The target is a tail assembly chaperone, a kind of protein that helps bacteriophages build their tails. The site is mostly helical, with a short loop, and mixes hydrophobic side chains with polar and charged ones.

Target sequence: MFDVTTLSKRYFGLRLTVEADDGKRDIDLEIEPPKLKTMKRLMALSKSGEDENQIDMLTDAMQKLLSKNKSGYKVPRELIEELNFDELQAILEAFLSWIAEVQNQKN

Starting nanobody: DVQLQESGGGLVQAGGSLRLSCAASGSTDSIFFSGWWRQAPGKEREFVARISWWGYTRLADSVKGRFTISIDSAENTLALQMNRLKPEDTAVYYCFALSFGYYWGQGTQVTVSS

Structure prediction before any mutation:
């Protein structure tokens, strides 16, 4: 009998840089594999055009995604908003690549 | 699922140009990124270029200034314009689409002669 609770957890490693009182420092996150509702949320974004609603939706989705991590750290929205658009796209690209690697194994 | 088909490869002299195309079919609504990787004989697959669904592009340093990636809205296809080709650009070029999986085309051969 396959028991889903015995699967080893795999995490997507991500480093974010934050402003601190004494300069910039890095926060390392281990992002959980996405749940189905998270994937549905990302699919909704793929249909959106490039407007302010899409940017806010992306920010909200990214905050929720990154807040599902091993340490339980809830990522402040302000941290996401300090990223430029290229950085957000790079994070999403890396995350989707990681998901694709898990699903496809290789080829 | 997404199916990808490349075209436009061939033999060209150094300094020449080629335009590769990639037609996508199937569940194309969920594509976040698409682009090109290449693989020369005996080497590992190498990133060439990608474009996001917002139109933002990234190219490998080795092809910046020579290659341009775009979406041809008239044909609903991904294109790679390759100018000032060098022998080291010789490779099989693979179109990819990134959604919740990586989808790959079968590849098209580009050969650049001296």
């Amino acid at each position: 009998m396959f028991d889903v609770t015995t699967l080893s957890k795999r995490y997507f490693g991500l480093r974010l840089t934050v402003e601190a009182d004494d300069g910039k420092r890095d926060i390392d996150l281990e992002i959980e594999p996405p749940k189905l509702k998270t994937m549905k949320r990302l699919m909704a974004l793929s249909k959106s055009g490039e407007d302010e609603n899409q940017i806010d939706m992306l920010t909200d989705a990214m905050q929720k995604l990154l807040s599902k991590n091993k340490s339980g750290y809830k990522v402040p929205r302000e941290l996401i908003e300090e990223l430029n658009f290229d950085e957000l796209q790079a994070i999403l690209e890396a995350f989707l690549s990681w998901i694709a690697e898990v699903q496809n194994q290789k080829n | 699922d997404v199916q990808l088909q490349e075209s436009g490869g061939g033999l060209v002299q150094a300094g020449g140009s080629l335009r590769l195309s990639c037609a996508a079919s199937g569940s194309t609504d969920s594509i976040f990124f698409s682009g090109w990787w290449r693989q020369a004989p005996g080497k590992e697959r190498e990133f060439v270029a990608r474009i996001s669904w917002w139109g933002y592009t990234r190219l490998a340093d080795s092809v910046k200034g020579r290659f341009t990636i775009s979406i041809d809205s008239a044909e609903n296809t991904l294109a790679l314009q390759m100018n000032r080709l060098k022998p080291e650009d010789t490779a099989v070029y693979y179109c990819f689409a990134l959604s919740f999986g990586y989808y790959w085309g079968q590849g098209t051969q580009v050969t650049v002669s001296s």

Every structure and binding verdict here comes from computation, not experiment. Numbering runs sequentially along each chain rather than following an antibody scheme. Each variant is built on and compared with the template, the best design so far.

## Variant 1: R50K and Y56S

In the binder's CDR2, R50 forms a salt bridge with target E93, and Y56 rests against target F85 and Q89. Together, R50K and Y56S are predicted to improve binding, making this the template. K50 keeps the bridge and S56 hydrogen-bonds to Q89, although binder R58 loses its own bridge to E93. The new bond may help, but neither mutation is tested alone.

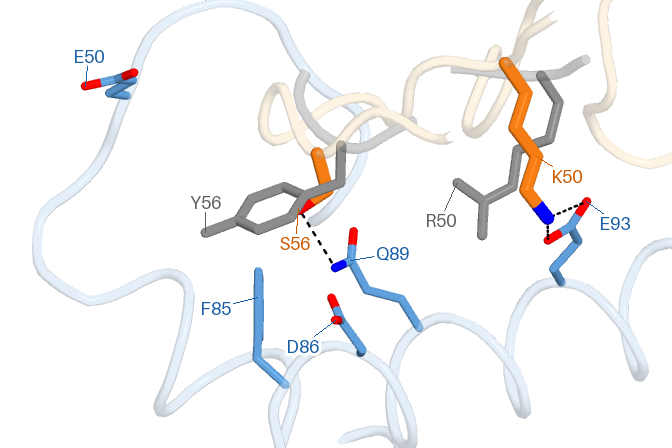
R50K and Y56S, with old side chains gray, new ones orange, and target residues including F85, Q89 and E93 blue. Here and below, any dashes link polar atoms that lie close in one sampled model; some don't hold up in repeat predictions, and the text doesn't count them.

## Variant 2: F100V and Y103N

In CDR3, F100 lies against target M39, L42, M43 and L96, while Y103 has no stable contact. F100V with Y103N gives a predicted loss. V100 reaches only M39 and N103 stays unengaged, so valine may be too short for this hydrophobic patch.

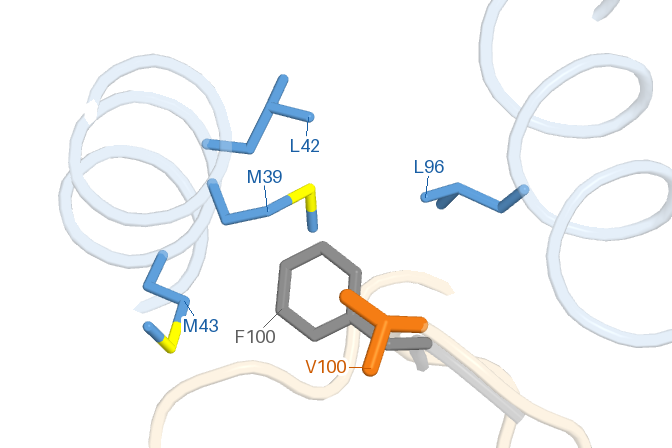
F100V beside target M39, L42, M43 and L96.

## Variant 3: F33K and K50S

F33K replaces a CDR1 ring touching target Q89, L92, E93 and L96, and K50S removes the lysine paired with E93. The combination is predicted to impair binding. K33 takes over the salt bridge, S50 finds no lasting partner, and the nanobody shifts, pulling its F32 off target L42 and S46. A relocated charge seems a poor substitute for broad packing.

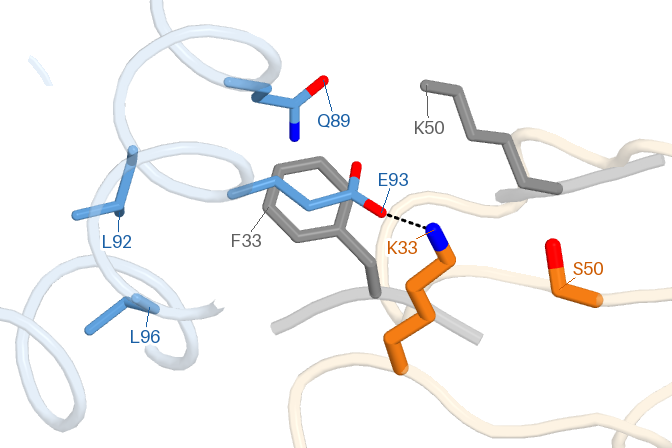
F33K and K50S near target Q89, L92, E93 and L96.

## Variant 4: F100V and Y103L

F100V again takes the ring from the patch around target M39, now with Y103L at the noncontacting position. The result is a predicted loss. V100 meets target M39 and M43 but misses L42 and L96, and L103 makes no stable contact. The repeat casts suspicion on valine, though both variants also lose Y103.

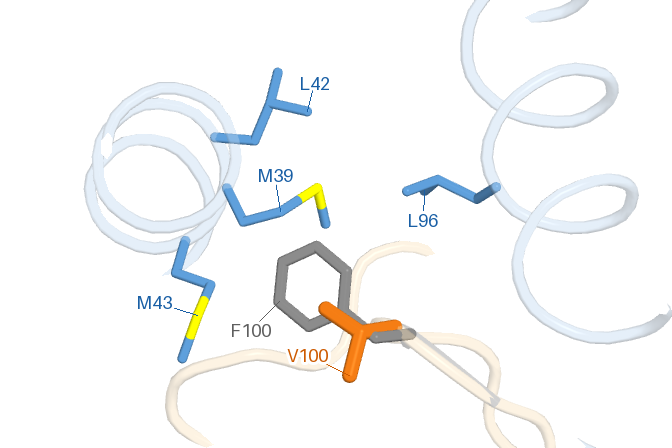
F100V facing target M39, L42, M43 and L96.

## Variant 5: S52T and Y103R

S52T adds a methyl group to a serine hydrogen-bonded to target Q89, and Y103R puts a charge in place of the unengaged tyrosine. A large predicted loss follows. The nanobody cannot be placed reliably on the target, so there are no contacts to explain why.

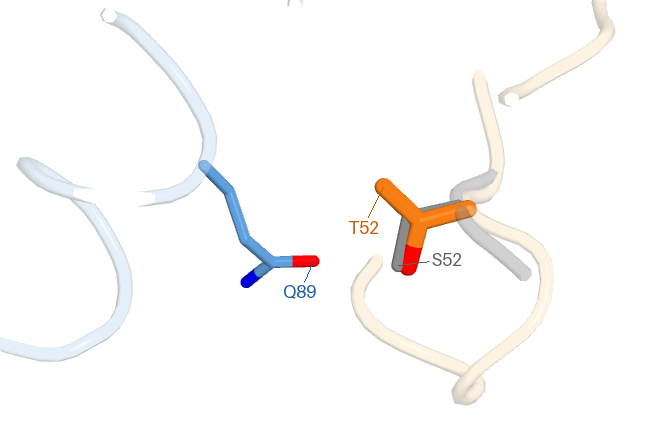
S52T near target Q89, with the variant overlaid on the template's pose.

## Variant 6: W53I

W53 in CDR2 touches target S46, L58 and L92 and hydrogen-bonds to the backbone of target L45. W53I is predicted to improve binding and joins the template. Isoleucine keeps only the S46 contact, but neighboring binder W54 gains target L92 while leaving I55. The smaller residue may let W54 settle more favorably.

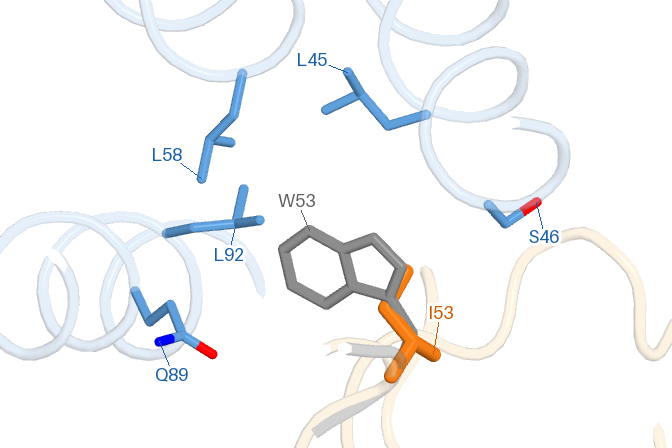
W53I among target L45, S46, L58 and L92.

## Variant 7: F32G and F33W

F32G strips away a ring contacting target L42 and L96, while F33W enlarges the one against target Q89, L92, E93 and L96. This pair is predicted to impair binding severely. W33 keeps those partners, but G32 only grazes target M43, and binder D29 and I53 lose hold of target S46. The space left at position 32 is a plausible cause.

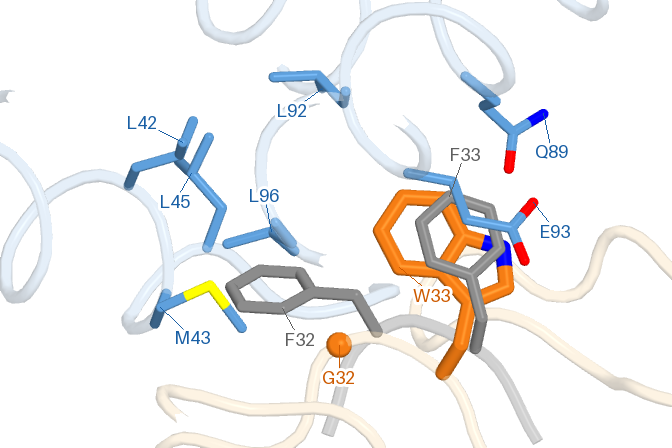
F32G and F33W with target L42, M43, Q89, L92, E93 and L96.

## Variant 8: S30G and G101V

Both positions are peripheral: S30 brushes target M43 and S46, and G101 brushes target A100. S30G with G101V brings a large predicted gain and becomes the template. G30 takes over from binder D29 in making a backbone hydrogen bond to S46, and binder F32 gains target L45 and L92. V101 only skims target A100 and Q103. Glycine's flexibility may let CDR1 sit closer, although the two mutations' contributions cannot be separated.

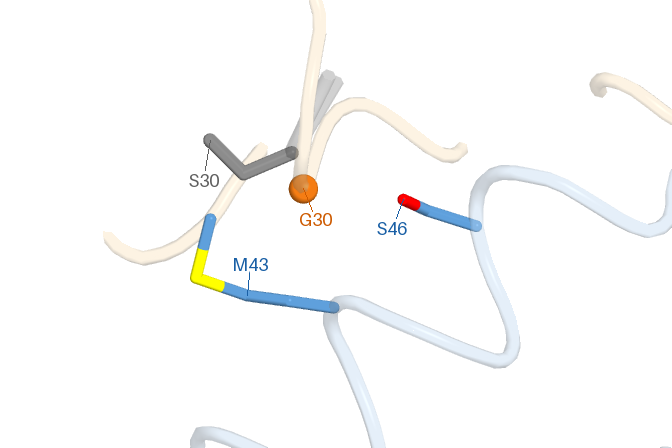
S30G next to target M43 and S46.

## Variant 9: F100V and V101S

F100 now covers target M39, L42, M43, L96 and I99, while V101 lightly meets target A100 and Q103. Combining F100V and V101S is predicted to impair binding. V100 retains just M39 and I99, and S101 remains marginal. Reduced hydrophobic coverage is again the likely cost.

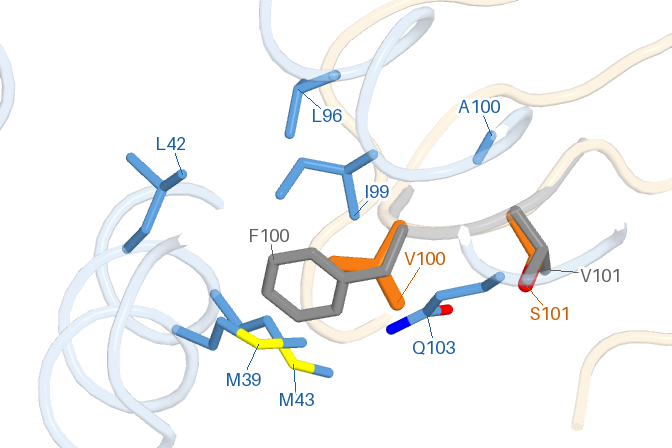
F100V and V101S near target M39, L42, M43, I99, A100 and Q103.

## Variant 10: I31Y

I31 in CDR1 makes only glancing contact with target S46. For I31Y, the outcome is a predicted loss. Tyrosine adds no contact, while binder D29 loses a salt bridge to target K47 and G30 loses its bond to S46. The bulkier residue probably disturbs the loop around it.

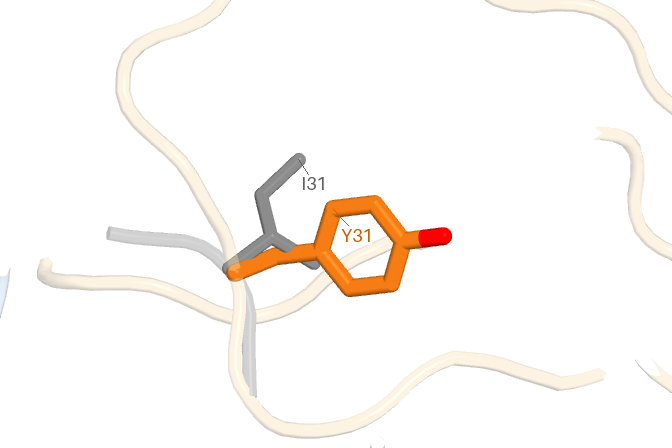
I31Y, with no target residue close enough to draw.

## Variant 11: S99Y and F100H

S99Y enlarges a residue that just reaches target L96, and F100H puts a more polar ring in place of the one on the target's M39 patch. The predicted loss is large. Y99 now contacts target M39 and M43, while H100 lies against target Q103. Tyrosine apparently replaces only part of what phenylalanine supplied.

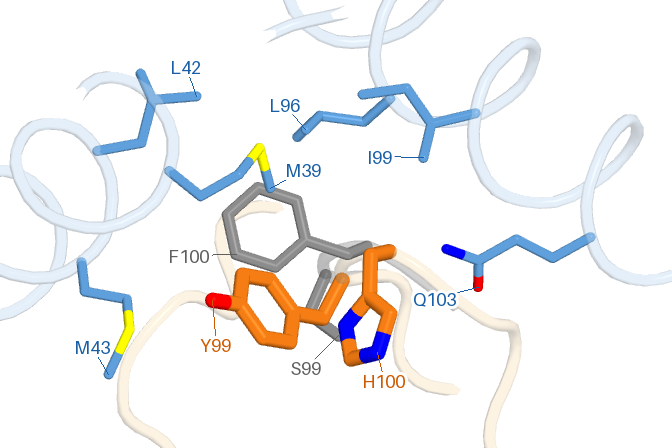
S99Y and F100H with target M39, M43, L96 and Q103.

## Variant 12: W54F and V101G

W54 nestles against target Q54, L58, F85, Q89 and L92, and V101 skims target A100 and Q103. W54F plus the reversion V101G is predicted to impair binding. F54 misses L92, G101 misses Q103, and binder S56 loses a hydrogen bond to target D86. Either reduction in size could be responsible.

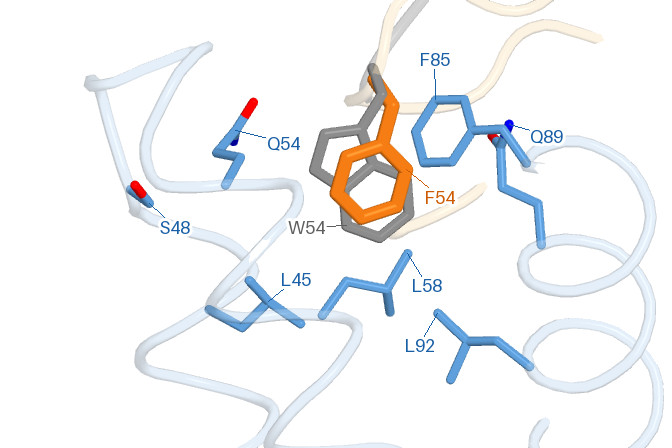
W54F among target Q54, L58, F85, Q89 and L92.

## Variant 13: F33L and F100Y

F33L removes the ring spanning target Q89, L92, E93 and L96, while F100Y adds a hydroxyl at the target's M39 patch. Together they produce a large predicted loss. L33 keeps only E93. Y100 keeps only M39, adding a backbone-to-backbone hydrogen bond with target A100. That bond seems insufficient to offset thinner packing at both positions.

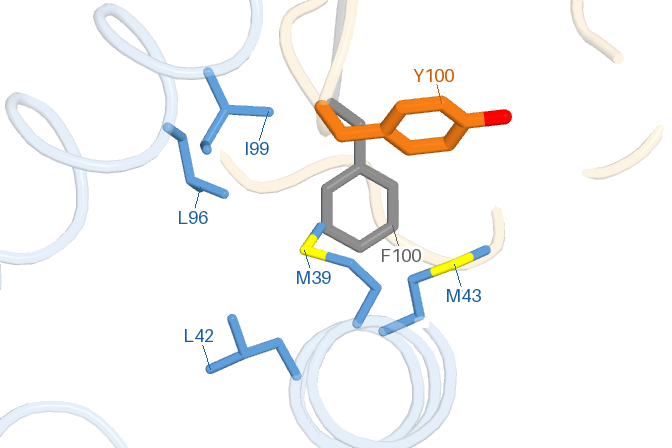
F100Y beside target M39, L42, M43, L96 and I99.

## Variant 14: S56A and L98Y

S56 hydrogen-bonds to target D86 and Q89, and L98 sits against target L96 and S97. S56A with L98Y is predicted to impair binding sharply. A56 has no hydroxyl for those bonds, Y98 moves to target A100 and Q103, and the shifted nanobody loses its CDR1 links to target S46 and K47. Lost polar bonds and added bulk may both contribute.

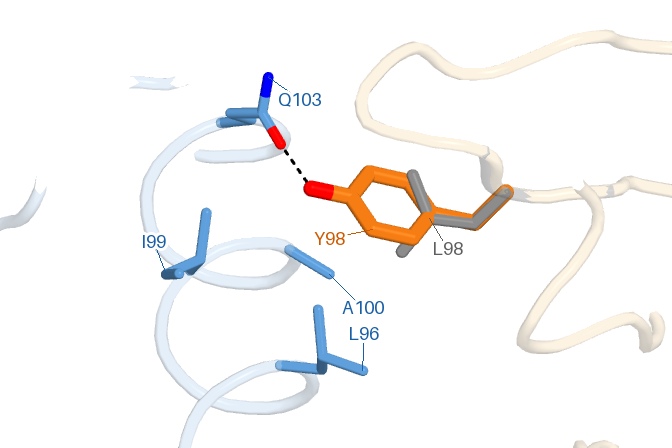
L98Y near target L96, I99, A100 and Q103, with the template overlaid on the variant's pose.

## Variant 15: L98P

L98P alone changes the leucine resting on target L96 and S97. A large predicted loss results. Proline scarcely reaches S97, and binder F100 also loses L96. Proline's short reach and constrained backbone probably compromise the fit of CDR3.

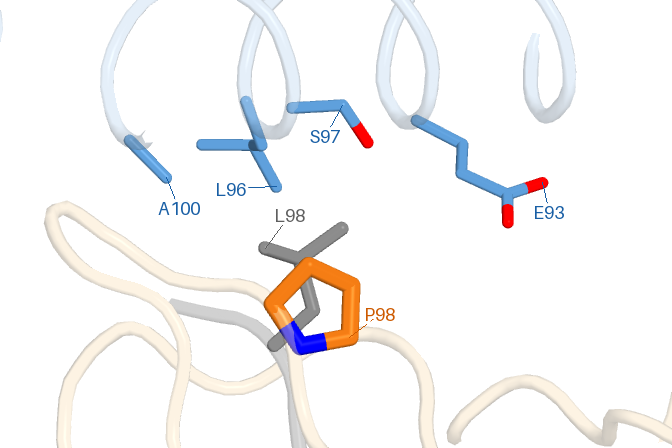
L98P with target E93, L96, S97 and A100.

## Variant 16: F33M

F33M swaps the ring against target Q89, L92, E93 and L96 for a flexible chain. It is predicted to impair binding. M33 holds only E93, suggesting that this position needs a broad, flat surface as well as hydrophobicity.

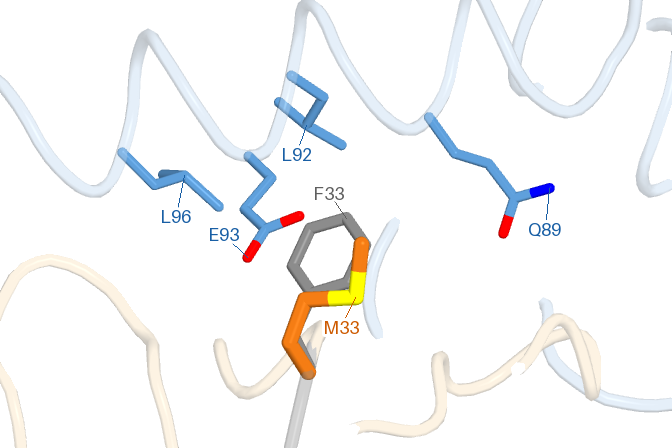
F33M facing target Q89, L92, E93 and L96.

## Variant 17: F32S

F32 spans target L42, L45, S46, L92 and L96. With F32S, the predicted loss is large. Serine makes only faint contact with L96, and binder S56 loses its bond to target Q89. A small polar residue presumably cannot fill this hydrophobic space between helices.

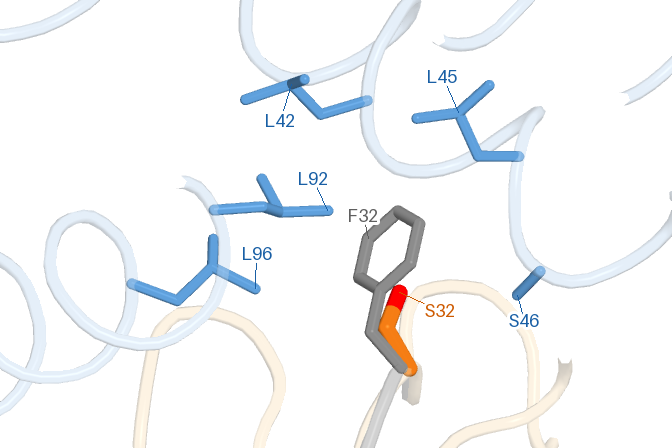
F32S among target L42, L45, S46, L92 and L96.

## What the predictions favor

The best design is variant 8, which carries S30G, R50K, W53I, Y56S and G101V. It has a confidently modelled interface and a large predicted gain over the start.

Final sequence: DVQLQESGGGLVQAGGSLRLSCAASGSTDGIFFSGWWRQAPGKEREFVAKISIWGSTRLADSVKGRFTISIDSAENTLALQMNRLKPEDTAVYYCFALSFVYYWGQGTQVTVSS

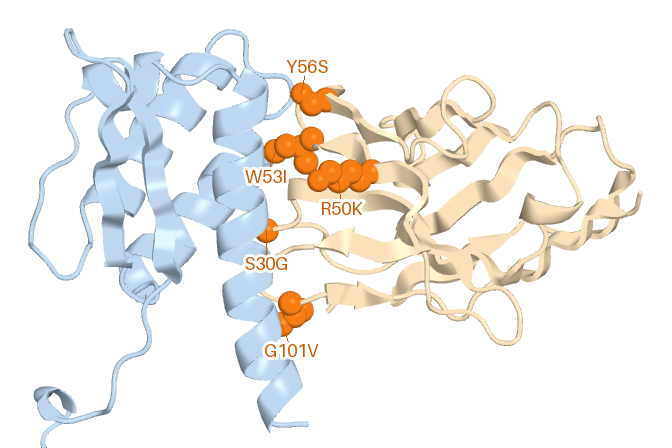
The final complex, with the target pale blue, the binder pale orange and side chains that differ from the start as orange spheres.

The predictions favor a hydrophobic core of binder F32, F33, W54, L98 and F100, gathered around target L42, L92 and L96. Single mutations support phenylalanine at 32 and 33 and leucine at 98. The case for tryptophan at 54 and phenylalanine at 100 rests on paired mutations.

Around that core, the favored design places polar partners: binder D29 with target K47, K50 with target E93, S52 and S56 with target Q89, and the G30 backbone with target S46. Isoleucine is preferred to tryptophan at binder position 53, and G30 is favored in combination with V101.

For predicted binding, avoid shrinking the core rings or making them polar, and avoid tyrosine at 31 or proline at 98, which appear to unsettle their neighbors' contacts.